The target is an Acb2/Tad1 hairpin domain-containing protein, possibly just one domain of it.

Target sequence: MENQHQKITGYRDLDQNEIDVMNAVKEVEKEFAALWRRLGNLPDVDRRWLAVARTHVEEGCSAAARAVARPDSPFDA

Starting minibinder sequence: SEELDRLIAEYEEAIAEAEQIKRSMLRAIRMARDGGNTEVEQRLRRIFGPARADLDEIIAQLERLIAAARAAQ

Folding the sequences together gives this model.
């Protein structure tokens, strides 16, 4: 049965595939956060590069979540 | 030395974690494809591209650190 009766302005219900993909994206972010913490505690790891990599992952996971929930982005048309 | 062996093991563990993240990214992409949503699949490939490149660079850096630690033993 569809959830067409929900009234959440500006939000839509996700189907099961979308939920699964969103959870997979969140797992990527969780796994990277753990790696980032480990790398921060190791000697000789390039700290500036770690900061750039963190930015890419944070922005990427945020964008991935938006792409799943709103597949039509005006920037990606 | 035992200290360098332990450090090498920590670098190797970080490599394994980085490889796991790359697999998790591919799993998310494949889930979108398998659900018939090829637009989300292609968006995820683009979105994860920089982060996957970063993981490859981290792995390469860690491999160099392992080689240096082994040479110092």
């Amino acid at each position: 049965m569809e959830n067409q009766h929900q009234k959440i302005t500006g939000y839509r219900d996700l189907d099961q595939n979308e939920i699964d993909v969103m959870n997979a994206v969140k797992e990527v972010e969780k796994e990277f956060a753990a790696l980032w913490r480990r790398l921060g505690n190791l000697p000789d790891v390039d700290r500036r590069w770690l900061a750039v990599a963190r930015t890419h992952v944070e922005e990427g996971c945020s964008a991935a979540a938006r792409a799943v929930a709103r597949p039509d982005s005006p920037f990606d048309a | 030395s035992e200290e360098l062996d332990r450090l090498i093991a920590e670098y190797e563990e970080a490599i394994a974690e980085a490889e796991q993240i790359k697999r998790s990214m591919l799993r998310a992409i494949r889930m979108a494809r398998d659900g018939g949503n090829t637009e989300v699949e292609q968006r995820l490939r683009r979105i994860f591209g920089p982060a996957r490149a970063d993981l490859d660079e981290i792995i390469a850096q860690l491999e160099r650190l392992i080689a240096a630690a082994r040479a110092a033993q």

All structures and binding outcomes here are computed rather than measured, with each mutant judged by how a model scores its interface.

Q: What does E10Y, in the binder's first helix, do?

A: The mutant is predicted to bind worse than the starting design, which remains the baseline. E10 rests against target L42. Tyrosine keeps that contact, lies against target R38 and hydrogen bonds to its backbone. However, binder L7 and Y11 lose their contacts with target P43, and binder A28 leaves target A24. The ring may cost more in overall fit than it adds locally.

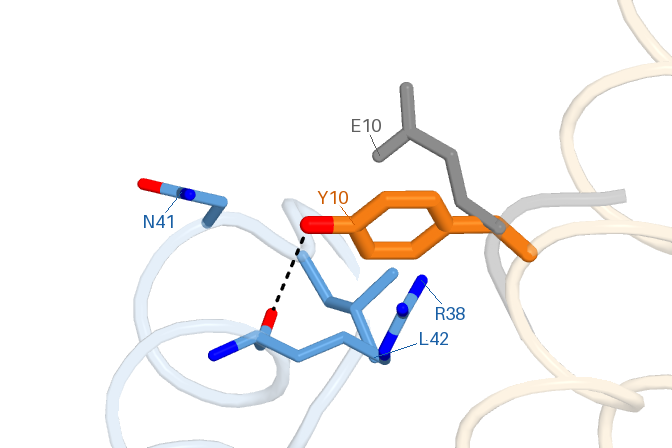
E10Y, with the old side chain in gray, the new one in orange and target R38, N41 and L42 in blue. These views use one predicted model apiece and draw its polar contacts as dashes; the text follows the consensus of the predictions, so the two can differ.

Q: How does E57V fare in the second helix?

A: It scores level with the baseline and is not kept. Valine meets target W49 just as glutamate does, suggesting that this contact needs no charge. Elsewhere, the salt bridge from binder E13 to target R38 disappears.

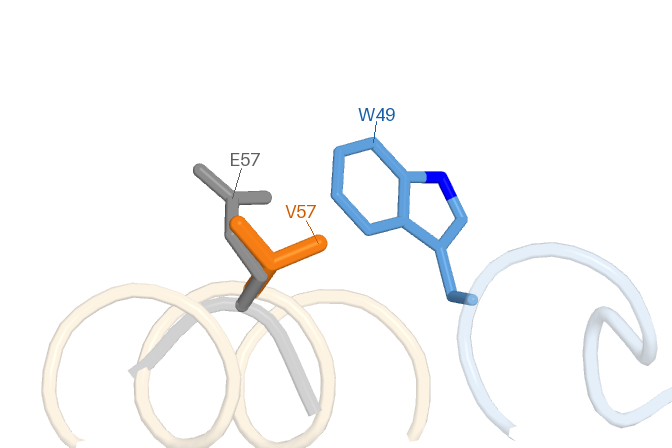
E57V beside target W49.

Q: What if E17D shortens an acidic side chain in the first helix?

A: Predicted binding is about the same, so the baseline stands. Aspartate preserves the salt bridge to target R38, while its packing shifts from R38 to target L35. Binder M31 also loses contact with target A24. Either length of acid appears able to reach the arginine.

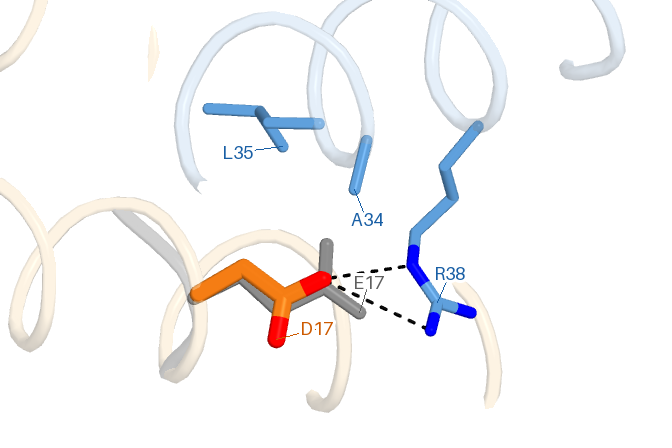
E17D with target A34, L35 and R38.

Q: What comes of A14W, also in the first helix?

A: This mutant is inferior by the score and is dropped. Alanine only grazes target L35, R38, L39 and L42, whereas tryptophan presses against them all. Meanwhile, binder L7 and Y11 lose their contacts with target P43, and binder E10 parts from target L42. The large ring plausibly props this end of the helix away from the target loop.

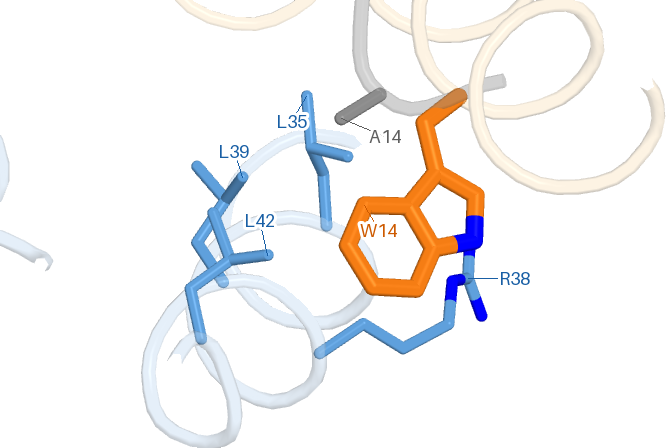
A14W with target L35, R38, L39 and L42.

Q: How does I21N, a polar edit midway along the first helix, compare?

A: It is comparable by the score, and I21 stays. Isoleucine sits against target E31, F32 and L35. Asparagine gives up L35 but adds hydrogen bonds to target E31 and the backbone of target V28, while binder A28 loses target A24. The new bonds may offset the lost nonpolar contact.

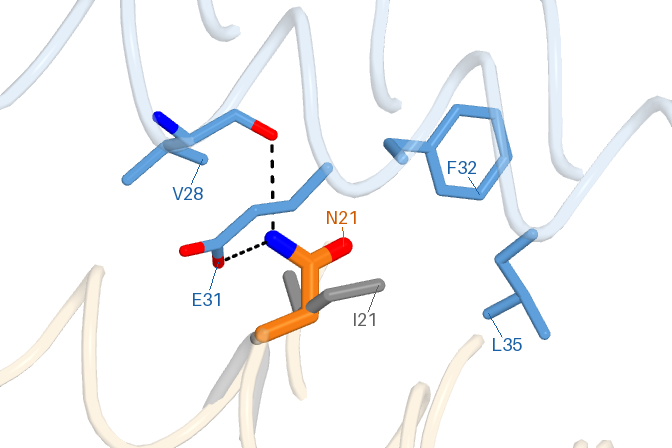
I21N with target V28, E31, F32 and L35.

Q: What happens when E13Q removes a charge from the first helix?

A: The mutant scores about the same as the baseline and is set aside. The salt bridge with target R38 gives way to simple packing against that arginine, so this particular charge pair seems dispensable.

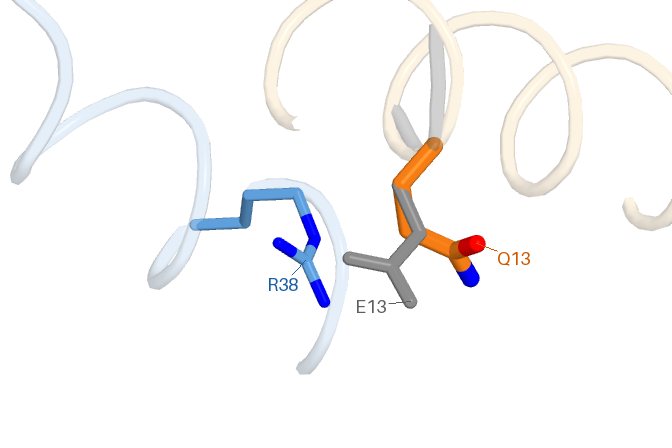
E13Q beside target R38.

Q: What is the effect of D54M in the second helix?

A: Predicted binding is essentially unchanged, and D54 stays. Aspartate touches target W49, A53 and H56 and hydrogen bonds to the histidine. Methionine trades that bond for added contact with target V52. Binder P50 also loses target H56, and binder E13 loses its salt bridge to target R38, so gains and losses may cancel.

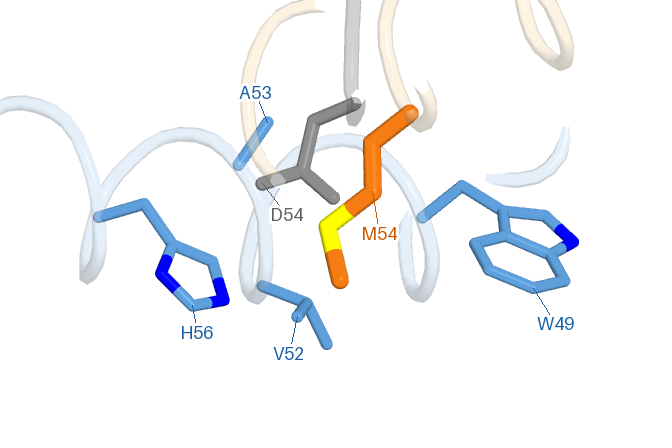
D54M with target W49, V52, A53 and H56.

Q: And L65F, toward the end of the second helix?

A: It scores on a par with the baseline and is not adopted. Both side chains lie against target D44, so the ring finds no new partner. Binder E57 switches from packing against target W49 to hydrogen bonding with it, binder Y11 loses its bond to the backbone of target P43, and binder M31 leaves target A24.

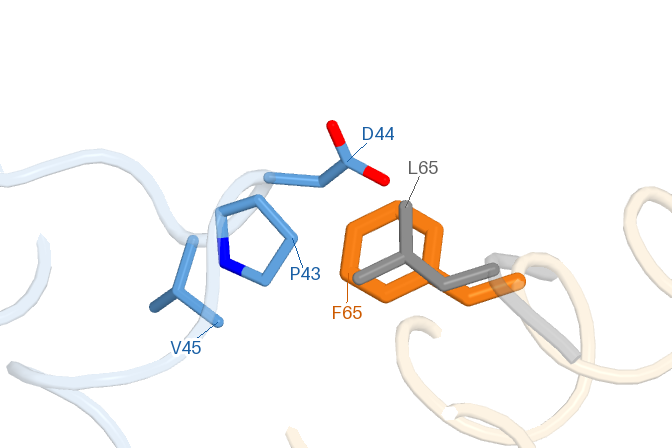
L65F with target P43, D44 and V45.

Q: What if R43G removes a side chain from the second helix?

A: The score hardly moves, and the baseline keeps R43. Arginine leans on target A67, while glycine makes no lasting contact. That interaction appears to contribute little in this design.

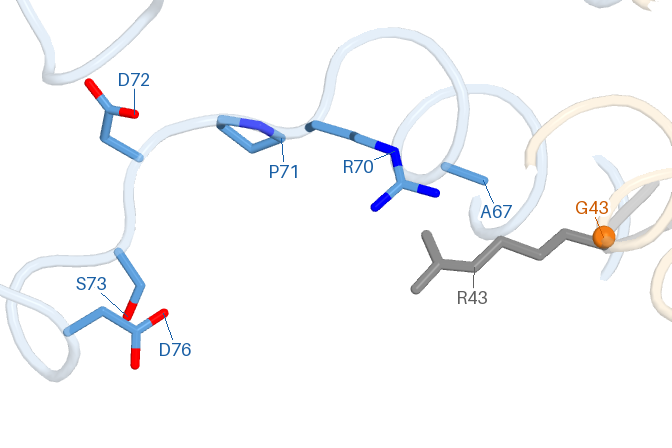
R43G with target A67, R70, P71, D72, S73 and D76.

Q: How does E39Q perform near the start of the second helix?

A: It is predicted to bind about as well as the baseline and is not kept. Glutamate sits near the like charge of target D72, whereas neutral glutamine just brushes target P71. Any repulsion relieved here is probably weak.

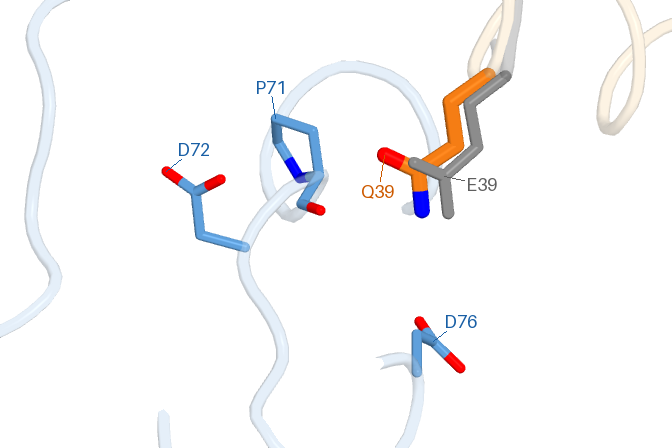
E39Q with target P71, D72 and D76.

Q: What does A18F do in the first helix?

A: The mutant scores below the baseline and is discarded. Alanine scarcely reaches target L35, while phenylalanine contacts target F32, L35 and L39. Around it, binder E17 shifts its packing from target R38 to L35, binder I58 shifts from target L39 to A53, and binder P50 loses target H56. The ring may be displacing neighbors that already fit.

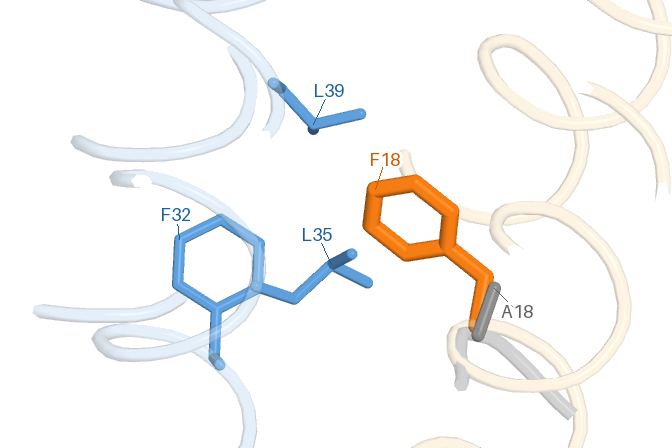
A18F with target F32, L35 and L39.

Q: What follows when Q20K adds a positive charge to the first helix?

A: The result is a near tie by the score, so Q20 stays. Both residues only skim target E31. Although lysine carries the opposite charge to that glutamate, no salt bridge appears.

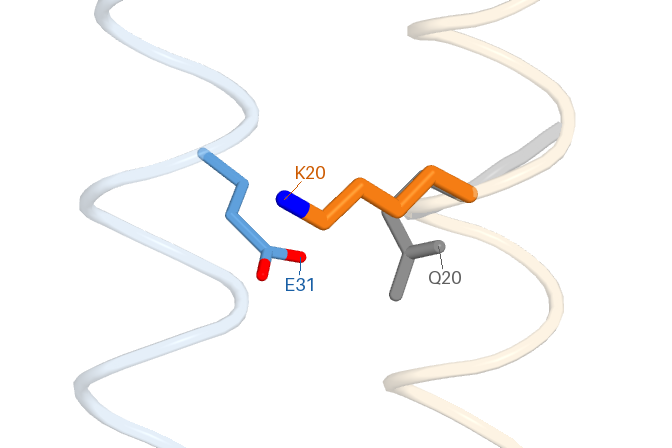
Q20K beside target E31.

Q: How does E17Q, which neutralizes a first-helix acid, turn out?

A: It roughly matches the baseline's score and is not carried forward. Glutamine replaces the salt bridge to target R38 with a hydrogen bond and also touches target L35. Binder M25 gains target F32 and binder R43 gains target D76, while binder E13, P50 and Q61 lose interactions with target R38, H56 and D46, respectively. Taken with E17D, this suggests that a polar partner for R38 suffices here, charged or not.

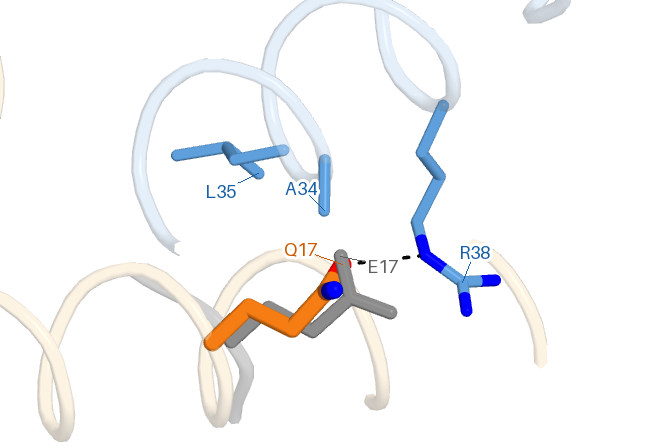
E17Q with target A34, L35 and R38.

Q: What about R46K in the second helix?

A: Predicted binding stays much the same, and the baseline is retained. Neither basic side chain holds a stable contact with the target, which probably explains the indifference.

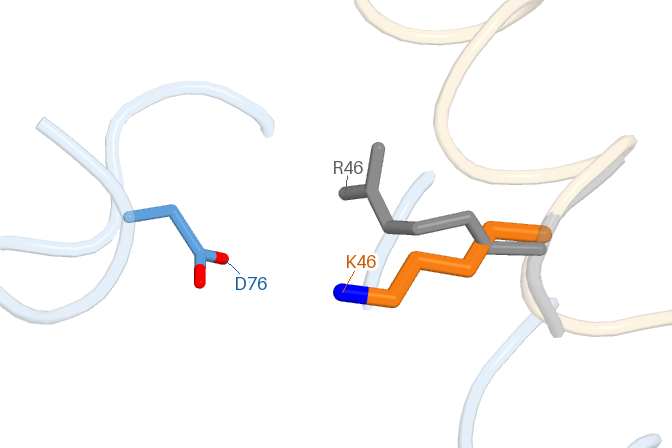
R46K with target D76.

Q: What does A28L do in the first helix?

A: The mutant is superior by the score and becomes the baseline. Alanine touches only target A24, whereas leucine extends to target V25 too. Binder F48 gains contacts with target G60 and C61, and the salt bridge from binder E13 to target R38 gives way to one from binder E10. The small nonpolar residues on this stretch of target helix seem to leave room for a longer hydrophobic side chain to cover them.

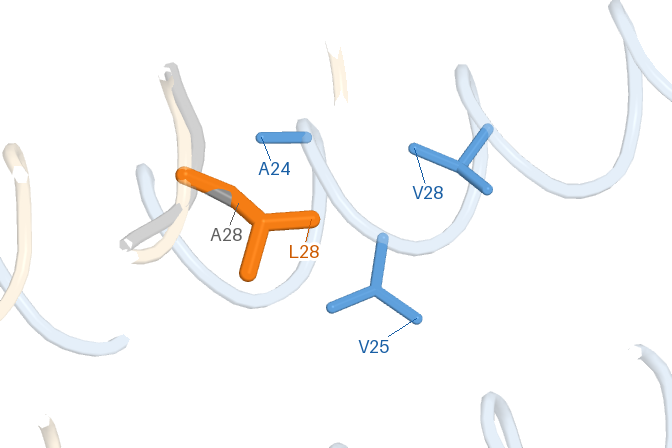
A28L with target A24, V25 and V28.

Q: How does A51L in the second helix fare on top of A28L?

A: It is predicted to bind better than the A28L baseline and is kept. Alanine already meets target H56 and V57, and leucine adds target F32 and G60, spanning two target helices. Binder M25 moves from target V28 to F32, binder L28 gains target V21, and binder D54 packs against target W49. Binder E10 loses its salt bridge to target R38, and binder F48 leaves target G60. Since glycine has no side chain, leucine plausibly fills a hollow over G60.

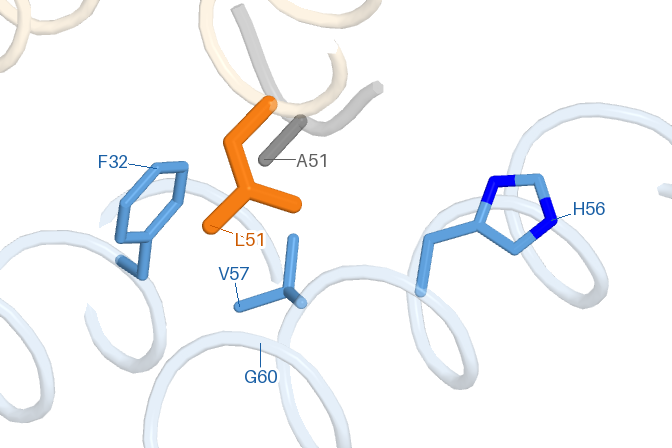
A51L with target F32, H56, V57 and G60.

The best design overall is A28L/A51L, which scores far above the start and has a confidently predicted interface.

Final sequence: SEELDRLIAEYEEAIAEAEQIKRSMLRLIRMARDGGNTEVEQRLRRIFGPLRADLDEIIAQLERLIAAARAAQ

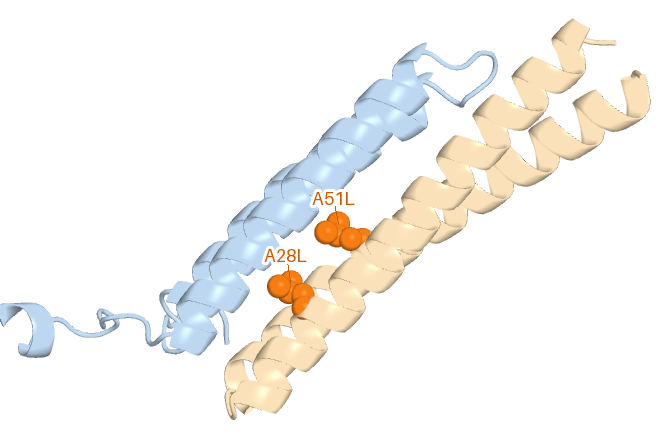
The final complex, with the target in pale blue, the binder in pale orange and the A28L/A51L side chains as orange spheres.

Q: What does this target want from a binder?

A: The predictions favor two helices that lay mostly aliphatic side chains along the target's nonpolar surface. Leucine is preferred to alanine at binder position 28, over target V21, A24 and V25, and at position 51, against target F32, H56, V57 and G60. Binder I21, M25 and L55 also gather around target F32. Binder V40, L44, I47 and F48 cover the target helix from G60 to V68, and binder I58 and L62 meet target L39. Most of these supporting positions are untested, so their value is inferred from the modelled structure.

Polar contacts include binder E17 with target R38, binder S24 with target E31 and binder D54 with target H56. The predictions tolerate an acid or an amide at binder positions 13 and 17, asparagine at 21, methionine at 54 and valine at 57, and they give no reward for adjusting charge at 20 or 39.

They disfavor the aromatic edits tried at binder positions 10, 14 and 18, each of which adds local contacts while others are lost. The favored pattern keeps 14 and 18 small, preserves the contacts of binder L7 and Y11 with the target loop at P43, and adds hydrophobic bulk where small target residues appear to leave space.